Mutations in a minibinder directed at a type VI secretion protein

Target, a type VI secretion protein from Enterobacterales, possibly a single domain: MKIHRPLWAEGTFLSSQQFQQQARWETYSNNSIAQLGIRHPWGVARVEFDREALALGKLKLRTLRLRFSDGSLIDSEVSDALPLACDLHTLAVENTAIVVLALPLEHANGGNLGQEKHTERPLRYRQEWHKVQDIYGSDSEEMAVECHALSLRFAHDNNQDYITCPLARLTRNGQGNWSQDESYIPPLLALSAHIGLVERLDTLLLQLQAKCRRLMALRRESNQRMADFAVADVSLFWLLNALNSAEPVLSDFYGIRASILNSSGANWLVWPARC

Starting minibinder, 94 residues: SRKELQKKLKKFLKALRKFQDGEDIDADELFDLLYEFSKALFKEKGKDEEFEEFSKEFDDIREQLDYYPEQGNKNYVLALIIMALIIILEKILN

Co-folded model of the target and the binder:
Amino acid sequence: MKIHRPLWAEGTFLSSQQFQQQARWETYSNNSIAQLGIRHPWGVARVEFDREALALGKLKLRTLRLRFSDGSLIDSEVSDALPLACDLHTLAVENTAIVVLALPLEHANGGNLGQEKHTERPLRYRQEWHKVQDIYGSDSEEMAVECHALSLRFAHDNNQDYITCPLARLTRNGQGNWSQDESYIPPLLALSAHIGLVERLDTLLLQLQAKCRRLMALRRESNQRMADFAVADVSLFWLLNALNSAEPVLSDFYGIRASILNSSGANWLVWPARC
Amino acid sequence: SRKELQKKLKKFLKALRKFQDGEDIDADELFDLLYEFSKALFKEKGKDEEFEEFSKEFDDIREQLDYYPEQGNKNYVLALIIMALIIILEKILN
């Protein structure tokens, strides 16, 4: 189905559909622009769970920022309420589970906001009332806003009525305590969304920097020794080049790290930043 | 041999570049090439025990793709490749 921009002419009849269609066009345009700049612009940008609650069997988010594959943007720090906490006791026999953020599917025939008692499917939006302060600070007005009806679900649930985005894998140890599996990588908008990867990479680069400094200290004794090291470790530098080129966001991070290594006198360790 | 190792690495890097550029490279082929290179690398470095540990972690990384159905999120495949590369480098440097 084609999506068209409303015509705003003098004398246009104003209805809620006019404003809703304008918003749909702007969403389409924004998604199209994002797809030009990013190969696949959906996934997690930030997810943090309450670790103390998790240890007690309660799955509770502290912050959430992601983009669903349909282009819907979720940001708990700006516009969205966090989904309700989830009780992990329903997983009594499982030792692993993949947590997903779920948003009910949008239906083209409408009925995405309304009375739930007459529908058998989940509704994508709910209405909230938010105070909006006037710029002079003397008055406020309540405005109805549309909020995403987010929930925490599991990949093994029947999720056919939802669009989902994986957030994490949970593992339960032999004593029944749940924790987040740091080896799991959800779909990511940026590599920096996965703190464990960034920390491991930082440690790896510091190890490489230290190795490079020892070789530069030996350089004054023998240029032959530098040539021998470079040949022996060329596979490592090719692997680091592959790592740097695999993620455009990481290229900016590597550019900064390579500059630090270059200032230490390790010119042959400079990785090109991706442009 | 070192020459064979360089050939395997070059083949992987060529496939990775094609994948990033949007060409039709199967993600499974990309992981196969990385696995074959890593196997040869750990053998050349005499790190058989570290390869066994890596192999288990690599299998888990590939299994994570099974929960990722469609639409081809190339950033996700690349993030998994980055994780595998980090693990290889960690085990080779130690």

The site combined a largely hydrophobic helical surface of the target, including Leu197, Leu204, Trp238 and Leu239, with loops around Trp42 and Tyr184 to Pro187. The binder's fourth helix lay along it, flanked by contacts from the other helices and the preceding loop. All structures and effects reported here came from computational prediction and were not measured. Each variant was compared with the parent sequence, the best design up to that point.

(1) With phenylalanine in place of Leu13, predicted binding remained comparable. In the binder's first helix, leucine had only grazed target Trp238 and Ala242, whereas the larger ring rested against Asn241, Ala242 and Ser245. The surface appeared to have room for the added bulk without rewarding it, and the parent sequence was retained.

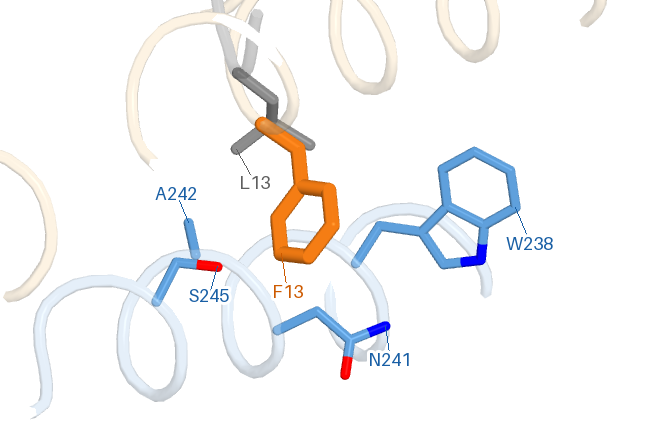
Phenylalanine (orange, new) in place of binder Leu13 (gray, old), with target Trp238, Asn241, Ala242 and Ser245 in blue. Dashes in these pictures mark polar contacts in a single prediction; the text goes by what most predictions agree on, which may be fewer bonds.

(2) Alanine in place of Tyr76 increased the binder's predicted affinity. The tyrosine, in the fourth helix, had lain against target Pro186 and Pro187, and alanine touched this loop only lightly. The binder shifted, its Tyr68 gaining a hydrogen bond to the backbone of target Ile185 and its Pro69 settling against target Trp42 and Pro166. The bulky ring may have obstructed this arrangement. This variant became the parent sequence.

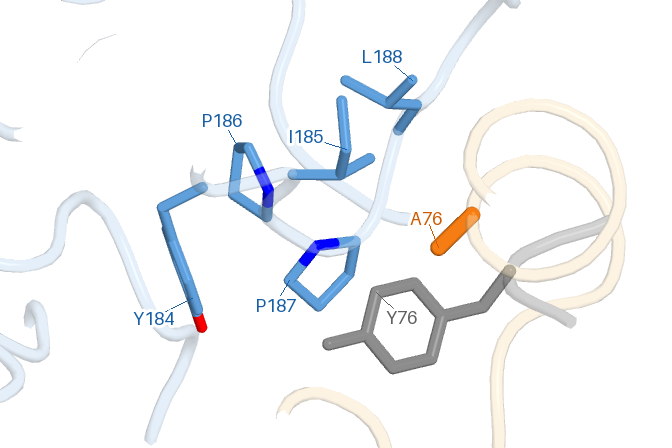
Alanine in place of binder Tyr76, beside target Tyr184 to Leu188.

(3) Asparagine in place of Arg2, isoleucine in place of both Leu5 and Leu13, and valine in place of Gln20 made the binder bind no differently in the prediction. All lay in the first helix. Position 2 moved from target Val234 to Val231, position 5 left Trp238 as position 13 reached it, and position 20 lost its packing on Val249. These contacts seemed adaptable, although opposing effects could have cancelled. None was kept.

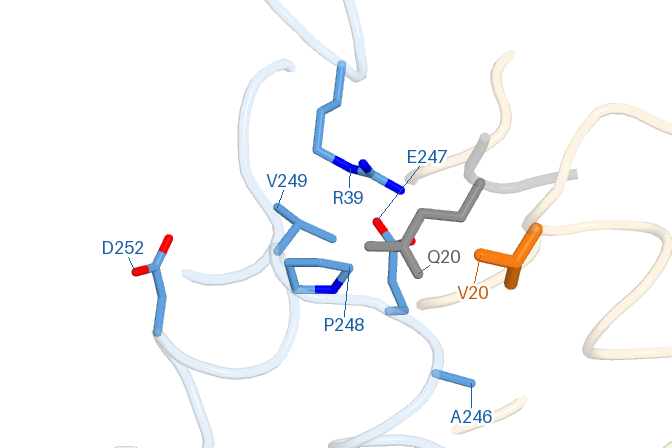
Valine in place of binder Gln20, with target residues including Arg39, Ala246, Glu247 and Val249.

(4) Modelled binding deteriorated with glycine in place of Ala79. The alanine methyl group, in the fourth helix, had packed against target Ile185; glycine made only glancing contact, and binder Ile86 also lost target Leu204. Reduced packing or glycine's low helix propensity may have been costly in this background. The parent sequence stood.

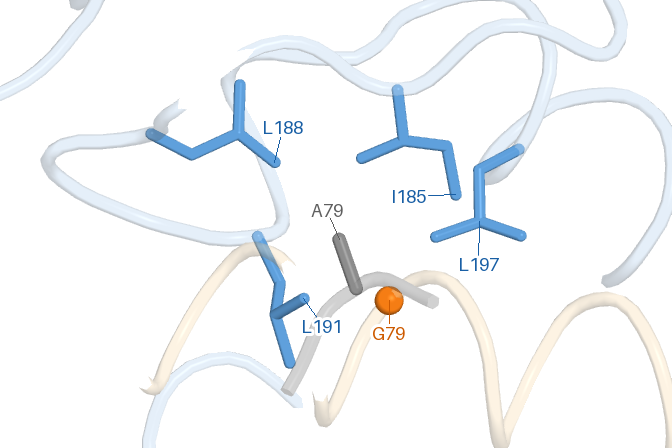
Glycine in place of binder Ala79, near target Ile185, Leu188, Leu191 and Leu197.

(5) Tryptophan in place of Tyr67 did not appreciably alter the computed affinity. The new ring, at the end of the third helix, kept the contact with target Ile98 and reached Ala155, while binder Gln71 lost its hydrogen bond to target Ser69. A larger aromatic surface brought no net benefit and was not adopted.

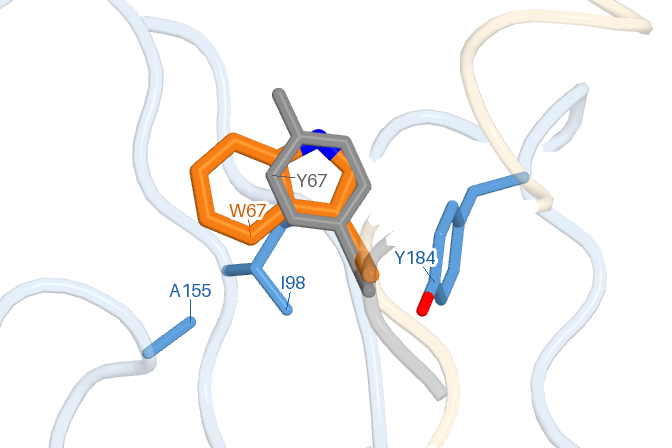
Tryptophan in place of binder Tyr67, with target Ile98, Ala155 and Tyr184.

(6) Glutamine in place of Glu57 was predicted to make the binder bind the target better. Neither residue at this third-helix position made a lasting contact with the target, so contacts did not explain the gain. Removing a negative charge from an acidic helix may have acted indirectly. The mutation entered the parent sequence.

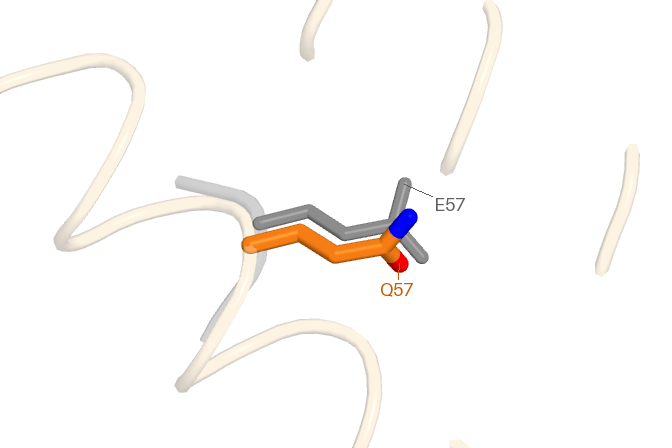
Glutamine in place of binder Glu57, with no target residue near enough to be shown.

(7) With alanine in place of Leu16, predicted binding deteriorated sharply, and the binder could no longer be placed reliably. This first-helix leucine had merely brushed target Ala242, Ser245 and Ala246, which hardly accounted for so large a loss. It may instead have supported the binder's own helical packing. Leucine was retained.

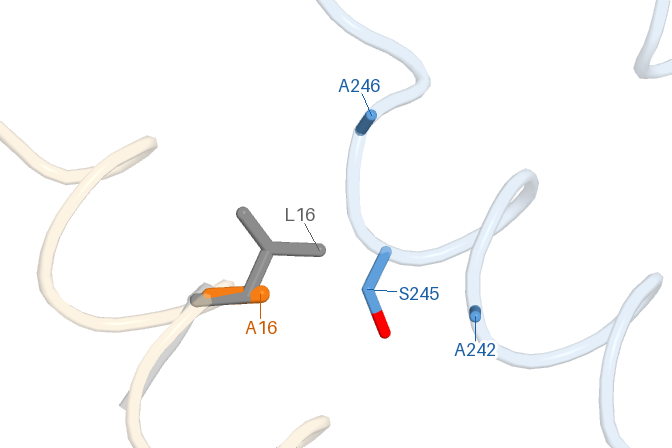
Alanine in place of binder Leu16, overlaid on the parent's pose near target Ala242, Ser245 and Ala246.

(8) Leucine in place of Lys45, glutamate in place of Asp60, asparagine in place of Met83 and threonine in place of Ile86 together decreased the expected affinity. Position 45 traded a hydrogen bond to the backbone of target Ala232 for packing on Val231 and Ser235, and position 60 lost its salt bridge to Arg169. In the fourth helix, Asn83 and Thr86 formed hydrogen bonds to target Arg200 and Tyr254, respectively, but gave up packing on Ile185, Leu201 and Leu204. Polar groups were plausibly poor substitutes on this nonpolar surface, though no mutation was isolated. The set was discarded.

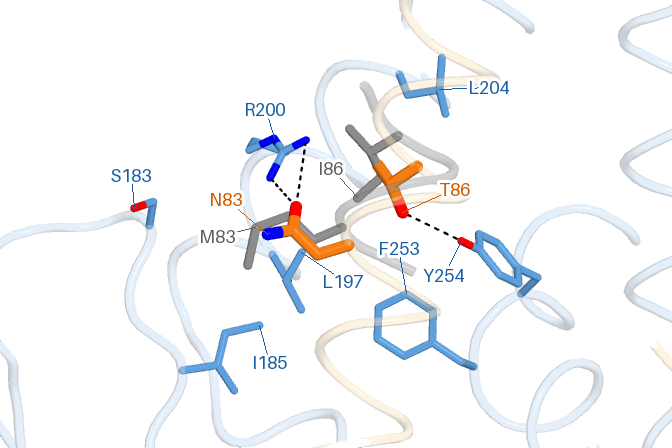
Threonine in place of binder Ile86 and asparagine in place of Met83, with target residues including Ile185, Arg200, Leu204 and Tyr254.

(9) Leucine in place of Arg2, methionine in place of Tyr68, threonine in place of Gln71 and glutamate in place of Leu93 made the binder bind worse in the model. Leu2 packed on target Val234, and position 71 stayed marginal. In the binder loop, Met68 lost the hydrogen bond to target Ile185 and the packing on Pro186 and Pro187. Near the end of the fourth helix, Glu93 formed a salt bridge to target Lys211 but left Leu208 and Leu236. Either loss could have outweighed the new charge pair, and the parent sequence was unchanged.

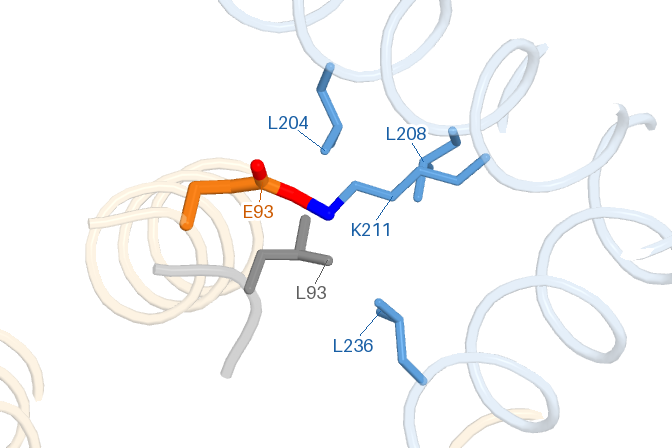
Glutamate in place of binder Leu93, with target Leu204, Leu208, Lys211 and Leu236.

(10) Computed binding deteriorated with tryptophan in place of Ile86. Isoleucine had fitted against target Arg200, Leu201 and Leu204, of which tryptophan retained only Arg200. The binder moved, and its first helix lost contacts with target Trp238, Ala242 and Ser245. The ring was probably too large for this space, and isoleucine was kept.

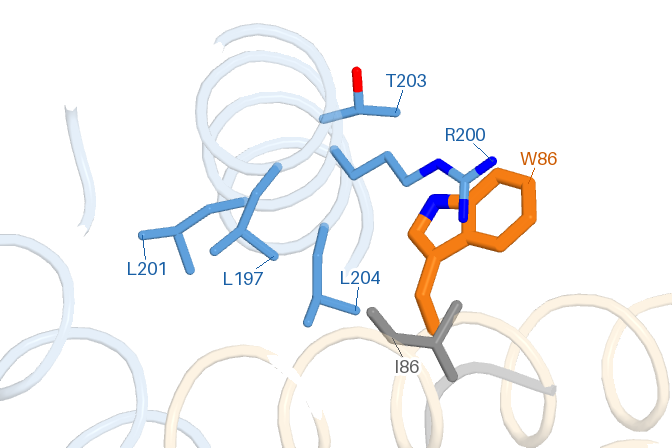
Tryptophan in place of binder Ile86, with target residues including Arg200, Leu201 and Leu204.

(11) Valine in place of Arg17, serine in place of Asp24, methionine in place of Gln71 and phenylalanine in place of Asn75 greatly decreased the predicted affinity. Position 17 lost its hydrogen bond to target Ser245, while residues 24 and 71 had little or no contact throughout. Asn75, at the start of the fourth helix, had hydrogen-bonded to the backbone of target Leu188 and Leu189; phenylalanine could not, and lay against Val249. Binder Gly72 and Asn73 also lost hydrogen bonds to the target backbone. Disruption of this network was a likely contributor, and the variant was dropped.

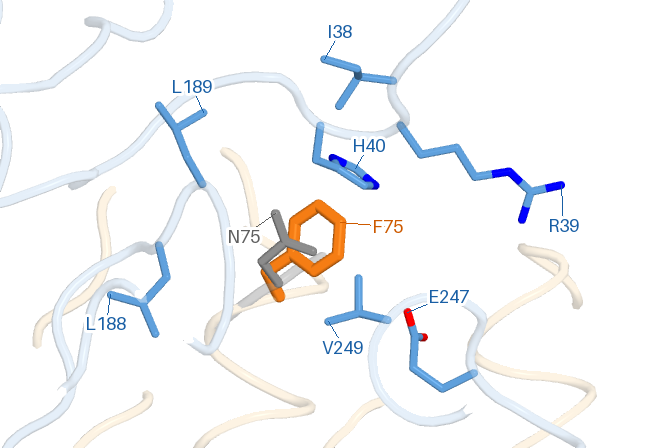
Phenylalanine in place of binder Asn75, with target residues including Leu188, Leu189 and Val249.

(12) Isoleucine in place of Gln20, tyrosine in place of Phe37, asparagine in place of Tyr68 and leucine in place of Ile87 were predicted to make the binder bind worse. Positions 20 and 68 lost hydrogen bonds to the target backbone, at Ser245 and Ala246 and at Ile185, respectively. Tyr37 exchanged packing on target Leu239 for a hydrogen bond to Ser235, and position 87 remained peripheral. The binder shifted and its loop lost contacts with target Trp42. The effect could not be assigned to one mutation, and none was retained.

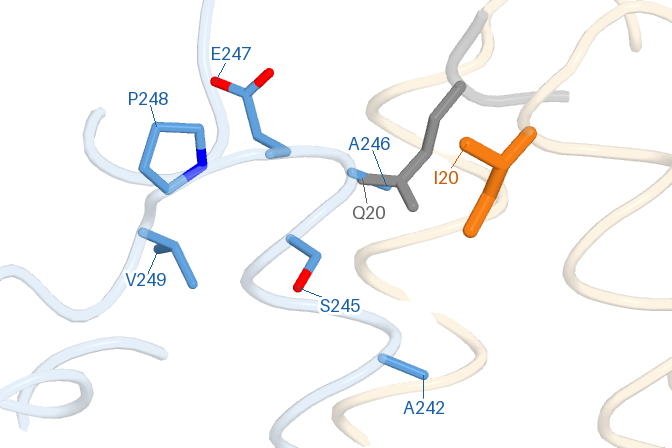
Isoleucine in place of binder Gln20, beside target Ala242 and Ser245 to Val249.

(13) With methionine in place of Leu9, aspartate in place of Lys45, serine in place of Ala79 and alanine in place of Glu90, modelled binding deteriorated markedly. Position 9 left target Trp238 for Ser235 and Trp271, position 45 lost its hydrogen bond to Ala232, position 79 loosened from Ile185, and position 90 lost its salt bridge to Arg200. Binder Asn73 also released target Pro187 and Leu188. Losses spread across the site may have accumulated. The parent sequence stood.

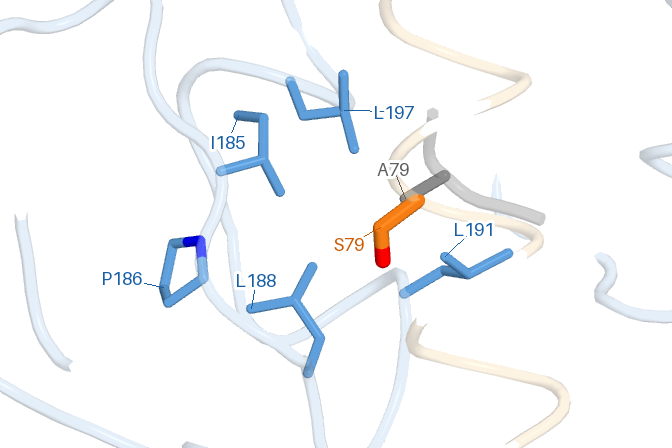
Serine in place of binder Ala79, with target residues including Ile185, Pro186 and Leu188.

(14) Proline in place of Leu89 strongly decreased the computed affinity. It still contacted target Leu204 and Leu236 but lost Leu239, and the binder shifted. Lacking a backbone amide hydrogen, proline probably distorted the fourth helix where it met these leucines. It was not carried forward.

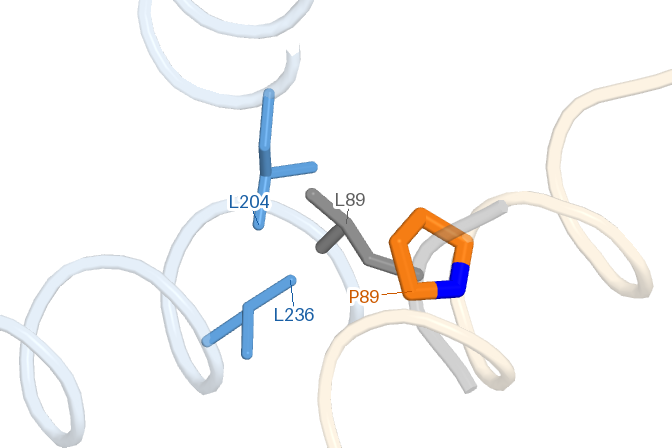
Proline in place of binder Leu89, with the parent overlaid on the new pose beside target Leu204 and Leu236.

(15) Methionine in place of Gln64 made the binder bind far worse in the prediction, leaving no dependable model of the complex. From the third helix, glutamine had hydrogen-bonded to the backbone of target Ser183 and Ile185 while lying against Tyr184. Methionine is similar in length but lacks the amide, which suggested that these bonds anchored the binder. Glutamine was retained.

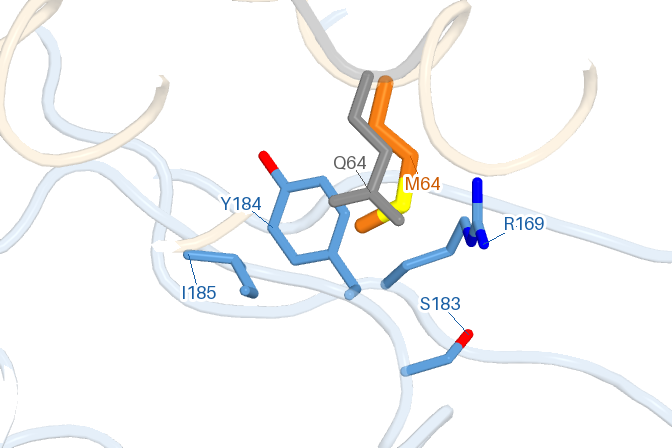
Methionine in place of binder Gln64, overlaid on the parent's pose with target Arg169, Ser183, Tyr184 and Ile185.

(16) Predicted binding improved with phenylalanine in place of Arg2, aspartate in place of Tyr67, glycine in place of Ala79 and glutamine in place of Glu90. Whereas Arg2 had skimmed target Val231 and Val234, Phe2 packed against Trp238, and Asp67 kept the contact with Ile98. Gly79 loosened from target Ile185, and Gln90 gave up the salt bridge to Arg200. Elsewhere, binder Leu13 reached target Ala246 and binder Lys45 hydrogen-bonded to target Ser235. The aromatic pairing may have helped but was not tested separately; Gly79, unfavorable alone, was evidently tolerated or offset here. All four mutations entered the parent sequence.

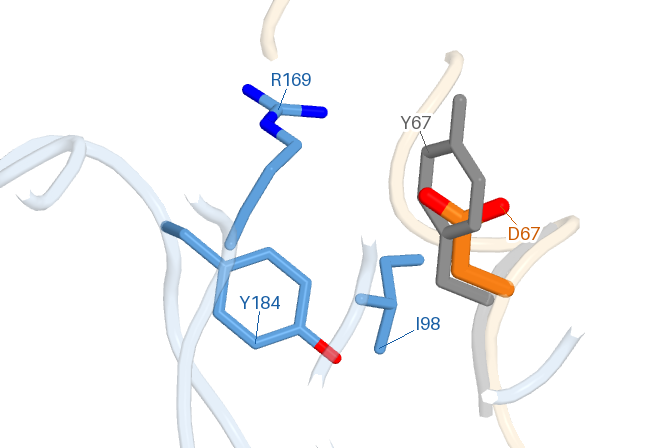
Aspartate in place of binder Tyr67, with target Ile98, Arg169 and Tyr184.

(17) Tyrosine in place of Phe37 decreased the expected affinity. In this parent sequence the phenylalanine, in the second helix, had no persistent target contact. Tyrosine hydrogen-bonded to target Ser235, as in variant 12, but the binder shifted, its Lys45 losing Ser235 and approaching the like-charged target Lys211, and its Leu89 leaving target Leu239. The new bond apparently came at the expense of the overall fit, and phenylalanine was kept.

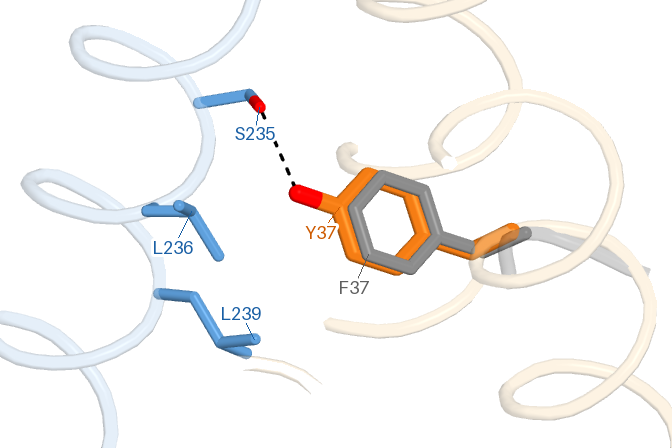
Tyrosine in place of binder Phe37, with the parent overlaid on the new pose near target Ser235, Leu236 and Leu239.

Variant 16 was the best design overall, carrying Phe2, Gln57, Asp67, Ala76, Gly79 and Gln90. Its interface was modelled with confidence, and its predicted binding was far better than that of the starting design.

Final sequence: SFKELQKKLKKFLKALRKFQDGEDIDADELFDLLYEFSKALFKEKGKDEEFEEFSKQFDDIREQLDDYPEQGNKNAVLGLIIMALIIILQKILN

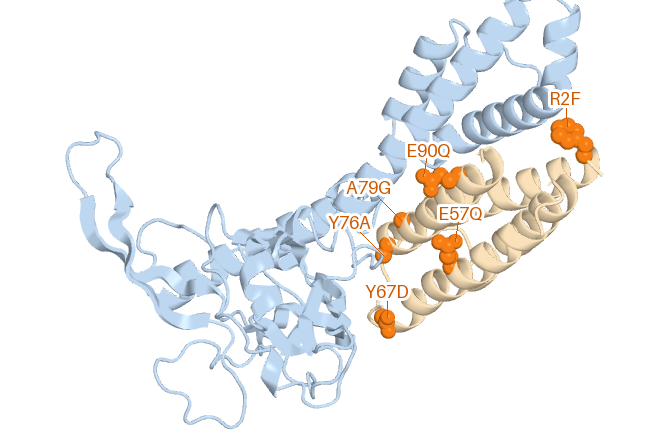
The final complex, with the target in pale blue, the binder in pale orange and side chains differing from the start as orange spheres.

The predictions favored a binder that combined hydrogen bonds to the target's loop backbone with nonpolar packing on its helices. The polar anchors were the amides of binder Gln64, Asn73 and Asn75, together with Tyr68, facing target Trp42 and Ser183 to Leu189. A small residue at binder position 76 appeared to let this region settle. Binder Ile82, Met83, Ile86, Leu89 and Leu93 supplied medium-sized hydrophobic side chains for the target's leucine-rich surface, Phe2 and Leu9 covered target Trp238, and Leu16 was best preserved despite its light contact. Only for positions 16, 64, 76, 86 and 89 among these did single mutations provide evidence.

Binder positions 13 and 67 accepted varied side chains, a neutral amide was preferred to glutamate at 57, and the salt bridge to target Arg200 was dispensable in the final combination. The predictions disfavored bulky rings at 76 and 86, proline at 89, tyrosine at 37 and loss of the amide at 64, as well as combinations that removed the loop anchors or put polar residues against the target's leucines.